Researcher: How does this antibody Fv sit on its target, an actinomycete glycohydrolase toxin TNT-related protein?

Target: DASAWLQKLGVPREYRKEALQSFQPGTVSLEVAGSAQYGLRFFGGGSEALGRYITPNLPATRSDLALPSVNTMERLAQFRITEGSEYISGRVGPNFGYPGGGIQYYVPDPNVLVRVE

Starting design: VH: QVQLVQSGAEVAKPGTSVKLSCKASGYNFTNYNMQWVKQRPGQGLEWIGTIDPFDGRTGYAQKFQGKATLTADKSSKTVYMHLSSLASEDSAVYYCARRIDDEYREPDYWGQGTSVTVSS VL: DIVMTQSHLSMSTSLGDPVSITCKASQDIYKYLAWYQQKPGQSPRRLIYSASYRDIGVPDRFTGSGAGTDFTFTISSVQAEDLAVYYCQQQFDEPSTFGGGTKLEIK

Modeller: Every structure and outcome here is computed, not measured. Numbering is sequential along each chain; H: and L: mark the antibody's heavy and light chains, and unprefixed residues are the target's. CDR-H1 lies along Leu50 and the Leu113–Arg115 strand, CDR-H2 meets Arg75 and Arg115–Glu117, and CDR-H3 reaches Glu48, Arg52 and Tyr15. Light-chain aromatics touch Val70 and Tyr15.

Researcher: The first candidate combines H:Asp52→Tyr and H:Arg57→Asp. The aspartate bridges Arg75 and Arg115, while the arginine lies against Arg75 despite their like charges.

Modeller: It is inferior by the score, so the starting design remains the baseline. H:Asp57 pairs with Arg75, and H:Tyr52 touches Ala49 and hydrogen-bonds to Arg115. The pose shifts, gaining salt bridges to Arg41 and Arg52 but losing backbone hydrogen bonds at Leu113 and Arg115. Those gains may not repay the losses.

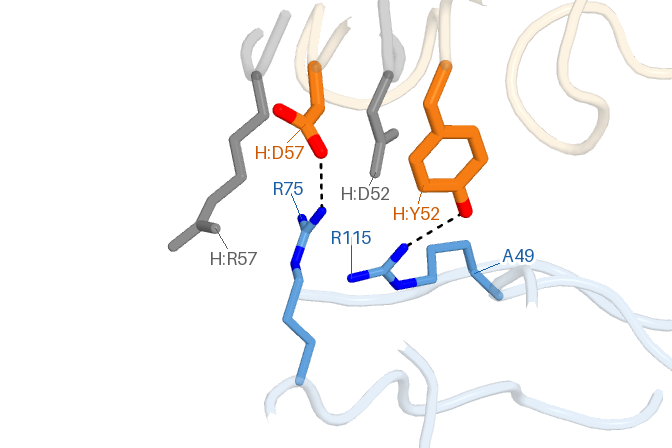
H:Asp52→Tyr and H:Arg57→Asp near Ala49, Arg75 and Arg115, with old side chains gray, new ones orange and target residues blue. Only one of the repeated predictions is pictured each time, with dashes for its possible hydrogen bonds; the text goes by what most predictions agree on, which may be fewer bonds.

Researcher: What about H:Phe54→Ser? The ring rests against Arg115, Val116 and Glu117.

Modeller: That is expected to reduce affinity sharply, and the model cannot place the antibody reliably. Serine is probably too small and polar to cover that stretch.

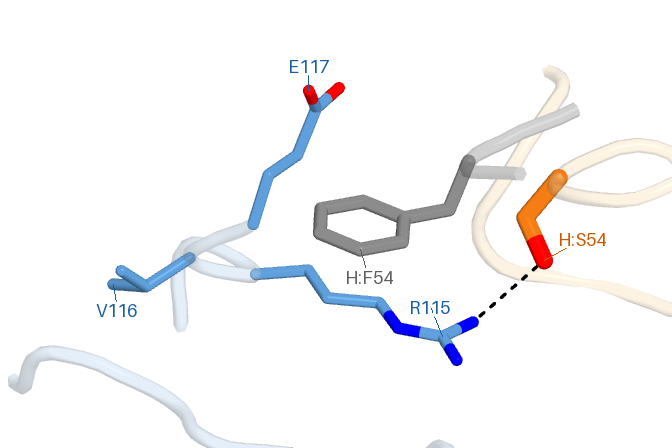
H:Phe54→Ser beside Arg115, Val116 and Glu117.

Researcher: And H:Glu103→Asp, where the glutamate only grazes Arg52?

Modeller: This is superior by the score and becomes the baseline. H:Asp103 forms a salt bridge and a backbone hydrogen bond with Arg52, while H:Arg57 gains a bridge to Glu74. The shorter side chain seems to position the same charge better.

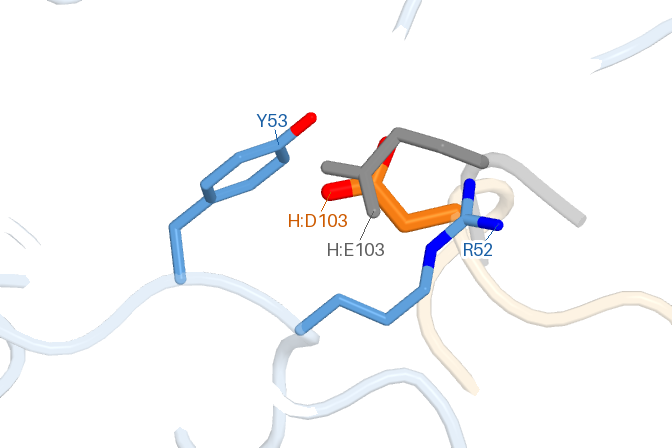
H:Glu103→Asp near Arg52 and Tyr53.

Researcher: Next come H:Phe54→Leu, at Arg115–Glu117, and L:Phe92→Leu, whose ring contacts Val70 and whose backbone bonds to Gly46.

Modeller: The candidate is far less likely to bind, by the model, and has no dependable pose. Leucine stays hydrophobic but lacks a flat face, which could matter at either site.

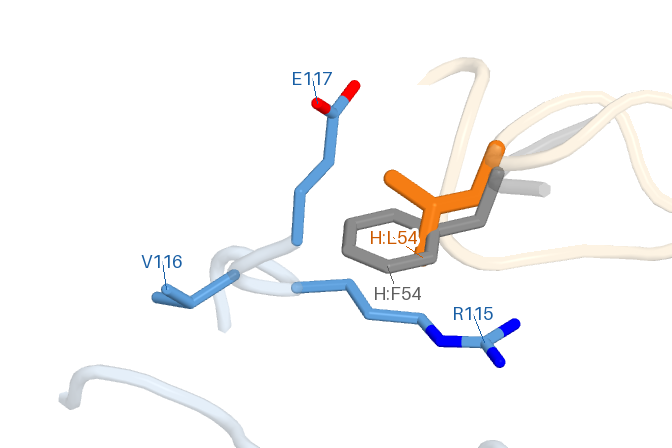
H:Phe54→Leu beside Arg115, Val116 and Glu117.

Researcher: Suppose H:Phe54→Tyr, at that same stretch, accompanies H:Asp103→Glu, replacing the aspartate paired with Arg52?

Modeller: Together they are predicted to be very harmful, leaving the placement uncertain. The reversal presumably forfeits the earlier gain, and the added hydroxyl may fit poorly, but their shares cannot be separated.

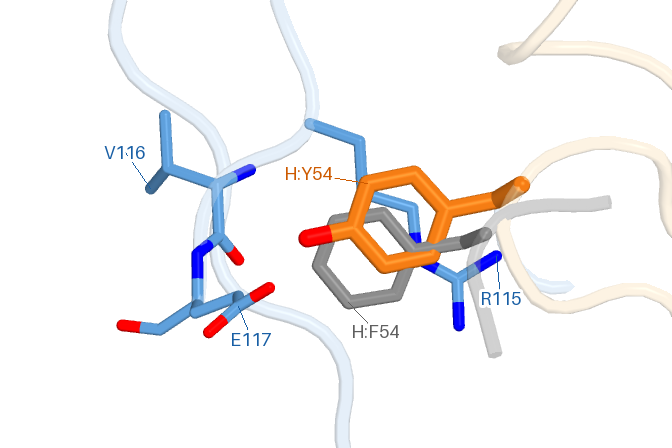
H:Phe54→Tyr beside Arg115, Val116 and Glu117.

Researcher: How about H:Asn28→Tyr with L:Gln91→Lys? The asparagine hydrogen-bonds to the Leu113 backbone; the glutamine brushes Gly46 and Val70.

Modeller: The pair is expected to enhance affinity, and both edits join the baseline. H:Tyr28 lies against Asn111 and Val114, while L:Lys91 remains peripheral. Elsewhere, L:Tyr53 gains contact with Tyr15 and H:Asn31 leaves Leu50. The ring's broader surface is a plausible reason, though neither edit is isolated.

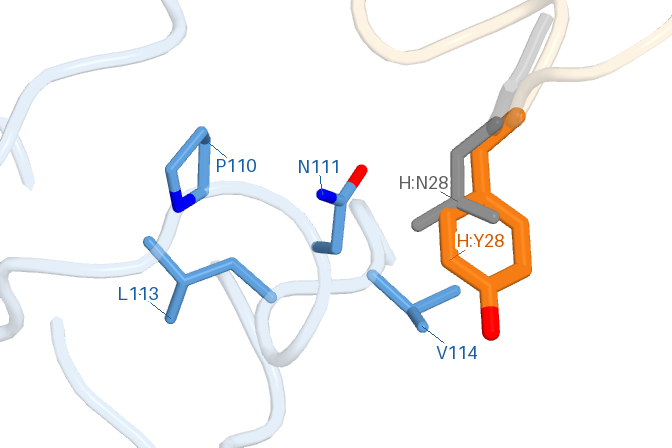
H:Asn28→Tyr near Pro110, Asn111, Leu113 and Val114.

Researcher: Then H:Tyr28→Glu replaces that ring on Asn111 and Val114, and L:Glu94→Ser changes a residue skimming Gly45.

Modeller: By the score, this candidate is inferior. H:Glu28 hardly reaches Val114, and L:Ser94 has no lasting contact. A carboxylate probably suits the valine less than a ring does, although the serine may contribute.

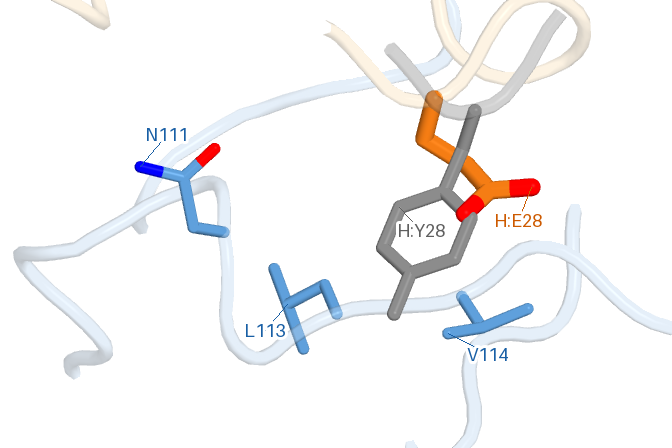
H:Tyr28→Glu near Asn111, Leu113 and Val114.

Researcher: What does H:Asn31→Gly do? The asparagine hydrogen-bonds to the backbone of Leu113 and Arg115.

Modeller: The model makes binding much less likely. Glycine merely brushes Leu50, and H:Asp103 loses packing against Arg52, though H:Tyr28 picks up a bond to the Arg115 backbone. The amide probably fastens this loop to the strand, and glycine may also loosen the loop itself.

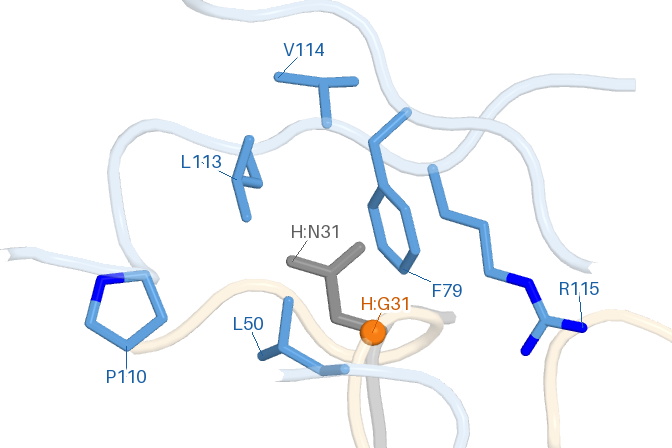
H:Asn31→Gly among Leu50, Leu113, Val114 and Arg115.

Researcher: Consider H:Tyr32→Val, where the tyrosine rests on Leu50, together with H:Phe54→Leu at Arg115–Glu117.

Modeller: This combination is predicted to be harmful. H:Val32 still meets Leu50, and H:Leu54 keeps Arg115 and Glu117 but misses Val116. So leucine can support a pose here, though the two smaller side chains probably cover less surface.

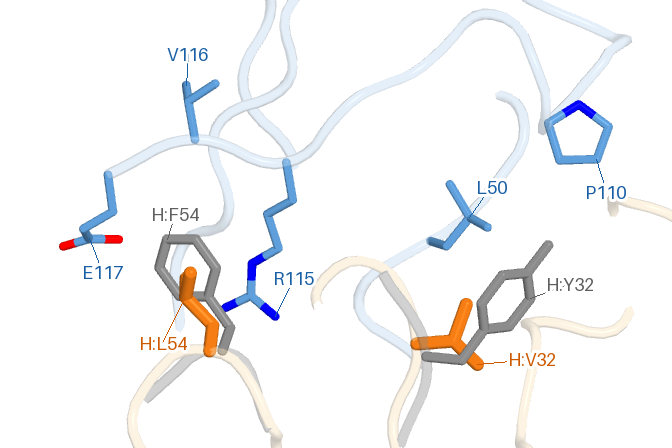
H:Phe54→Leu and H:Tyr32→Val near Leu50, Arg115, Val116 and Glu117.

Researcher: And H:Phe54→Pro alone, at those same three residues?

Modeller: Expected affinity falls steeply. Proline retains only Arg115, despite added packing by H:Asn31 on Leu50 and H:Asp52 on Arg75. Its compact ring apparently cannot span the stretch, and it may constrain the loop.

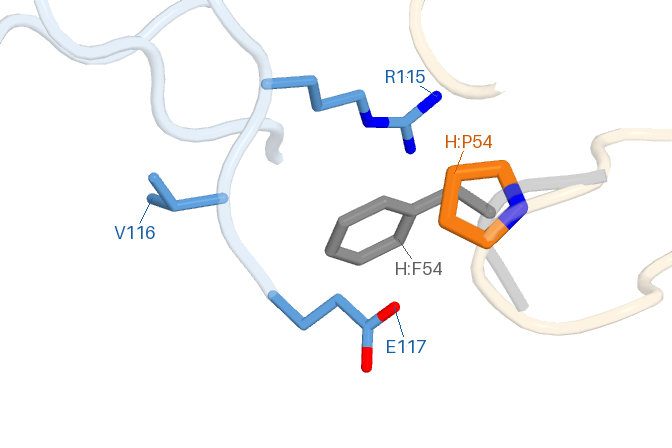
H:Phe54→Pro beside Arg115, Val116 and Glu117.

Researcher: What if H:Asp52→Tyr, replacing the partner of Arg75 and Arg115, comes with L:Phe92→Tyr at Gly46 and Val70?

Modeller: That candidate is far inferior by the score. L:Tyr92 keeps its contacts and adds a hydrogen bond to Ser69. H:Tyr52 touches Ala49 and bonds to Arg115, but both salt bridges vanish, as does the packing of H:Asp103 on Arg52. Removing the charge between two arginines is the likelier cost.

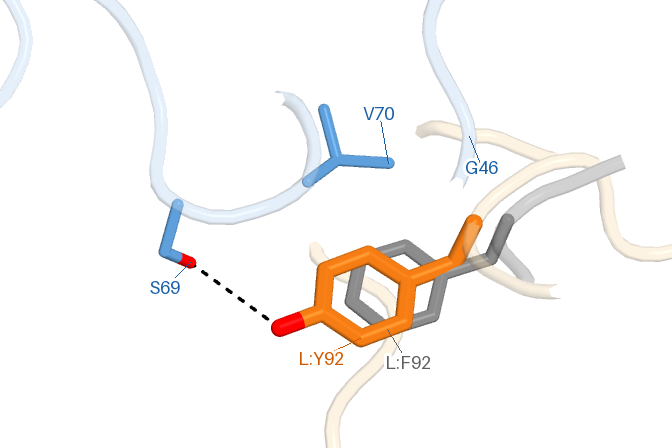
L:Phe92→Tyr near Gly46, Ser69 and Val70.

Researcher: Now take L:Tyr53→Arg and L:Asp93→Glu. The tyrosine leans on Tyr15, and the aspartate just reaches Gly45.

Modeller: They are predicted to be helpful, and both enter the baseline. L:Arg53 keeps the Tyr15 contact and adds a salt bridge to Glu18, while L:Glu93 only skims Gly45 and Gly46. H:Asn31 regains Leu50, though CDR-H3 loses some contact with Glu48, Gly51 and Arg52. Arginine plausibly suits this helix by offering both a long packing surface and a charge, but the credit is shared.

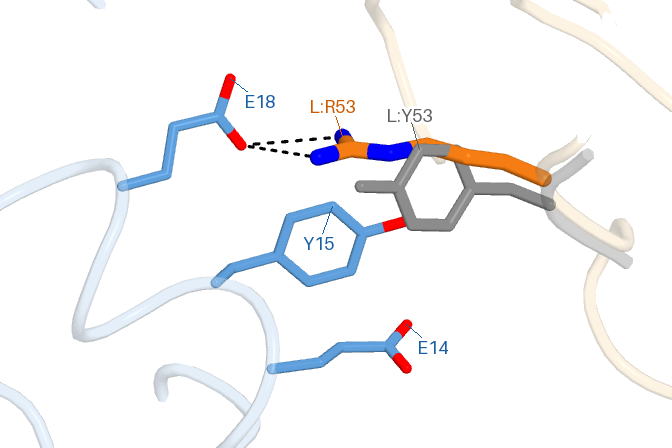
L:Tyr53→Arg near Glu14, Tyr15 and Glu18.

Researcher: What follows from H:Arg57→Tyr with H:Arg99→Lys? The first arginine bridges Glu74 and lies against Arg75; the second bridges Glu48.

Modeller: Predicted affinity is about unchanged, so the baseline stays. H:Lys99 preserves the Glu48 bridge, and H:Tyr57 rests on Arg75. Losing the attraction to Glu74 may be offset by relieving the repulsion from Arg75.

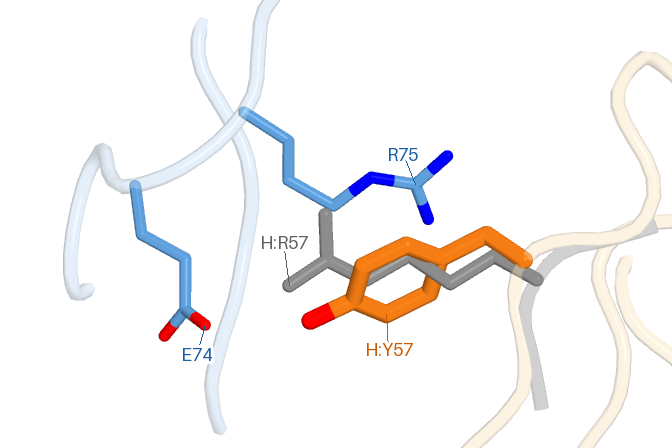
H:Arg57→Tyr beside Glu74 and Arg75.

Researcher: H:Arg105 contacts Pro12, Tyr15 and the like-charged Arg52. How does H:Arg105→Gly fare?

Modeller: The edit is predicted to be harmless, and is not kept. Glycine scarcely meets Tyr15 and Arg52. H:Tyr104 gains a backbone bond to Arg52, and H:Glu106 takes over its Pro110 contact. That rearrangement and reduced repulsion may balance the lost packing.

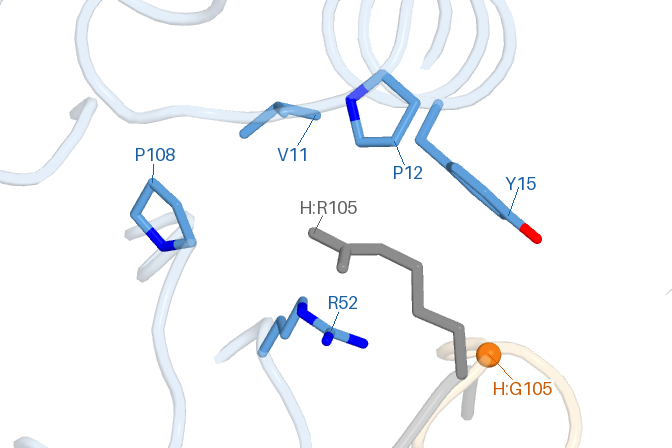
H:Arg105→Gly near Pro12, Tyr15 and Arg52.

Researcher: And H:Arg57→Tyr, again at Glu74 and Arg75, with L:Glu94→Ala at the fringe of Gly45?

Modeller: The score is level with the baseline, which stands. H:Tyr57 again lies on Arg75, and L:Ala94 makes no consistent contact. The glutamate looks dispensable, which points toward H:Tyr28→Glu as the earlier cost.

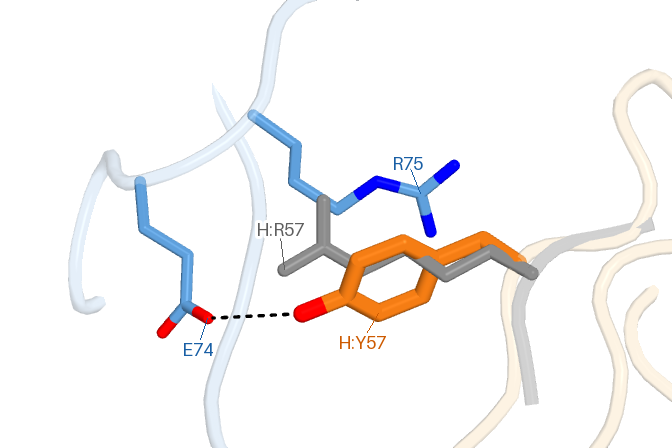
H:Arg57→Tyr next to Glu74 and Arg75.

Researcher: What about H:Asp108→Ala, which has no stable target contact to start with, plus L:Phe92→Tyr at Gly46 and Val70?

Modeller: Binding is about equally likely, by the model, and neither edit is retained. H:Ala108 stays clear, and L:Tyr92 again adds the Ser69 bond. Elsewhere, new contacts at Glu48 and Asn111 accompany the loss of the Glu74 bridge and a Glu48 backbone bond. Since this tyrosine seems tolerated, H:Asp52→Tyr probably drove their earlier joint decline.

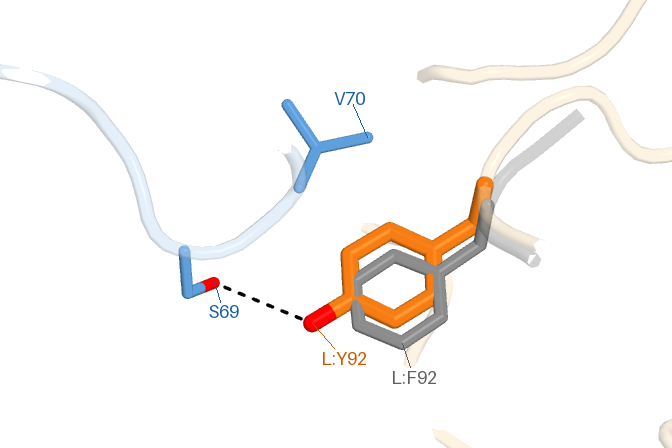
L:Phe92→Tyr beside Ser69 and Val70.

Researcher: Which design comes out best overall?

Modeller: The one carrying H:Asn28→Tyr, H:Glu103→Asp, L:Tyr53→Arg, L:Gln91→Lys and L:Asp93→Glu. It is far superior to the start by the score, with a confidently predicted interface.

Final design: VH: QVQLVQSGAEVAKPGTSVKLSCKASGYYFTNYNMQWVKQRPGQGLEWIGTIDPFDGRTGYAQKFQGKATLTADKSSKTVYMHLSSLASEDSAVYYCARRIDDDYREPDYWGQGTSVTVSS VL: DIVMTQSHLSMSTSLGDPVSITCKASQDIYKYLAWYQQKPGQSPRRLIYSASRRDIGVPDRFTGSGAGTDFTFTISSVQAEDLAVYYCQQKFEEPSTFGGGTKLEIK

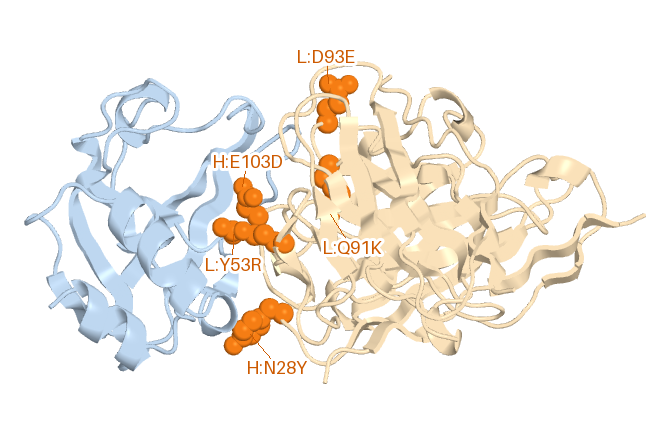
The final complex, with the target pale blue, the binder pale orange and changed side chains as orange spheres.

Researcher: So what does this target want from a binder?

Modeller: The predictions favor phenylalanine at H:54 across Arg115–Glu117, asparagine at H:31 bonding to the strand's backbone, and aspartate at H:52 between Arg75 and Arg115. Aspartate is preferred to glutamate at H:103, although its Arg52 contact is not prominent in the final model. With less certainty, because those edits come in pairs, they favor a ring at H:28 over Val114, arginine at L:53 for Tyr15 and Glu18, and aromatics at H:32 and L:92. Either arginine or lysine at H:99 serves Glu48, and H:57, H:105, H:108 and L:94 appear tolerant. They argue against shrinking H:Phe54, stripping the amide from H:Asn31, or trading the charge of H:Asp52 for bulk.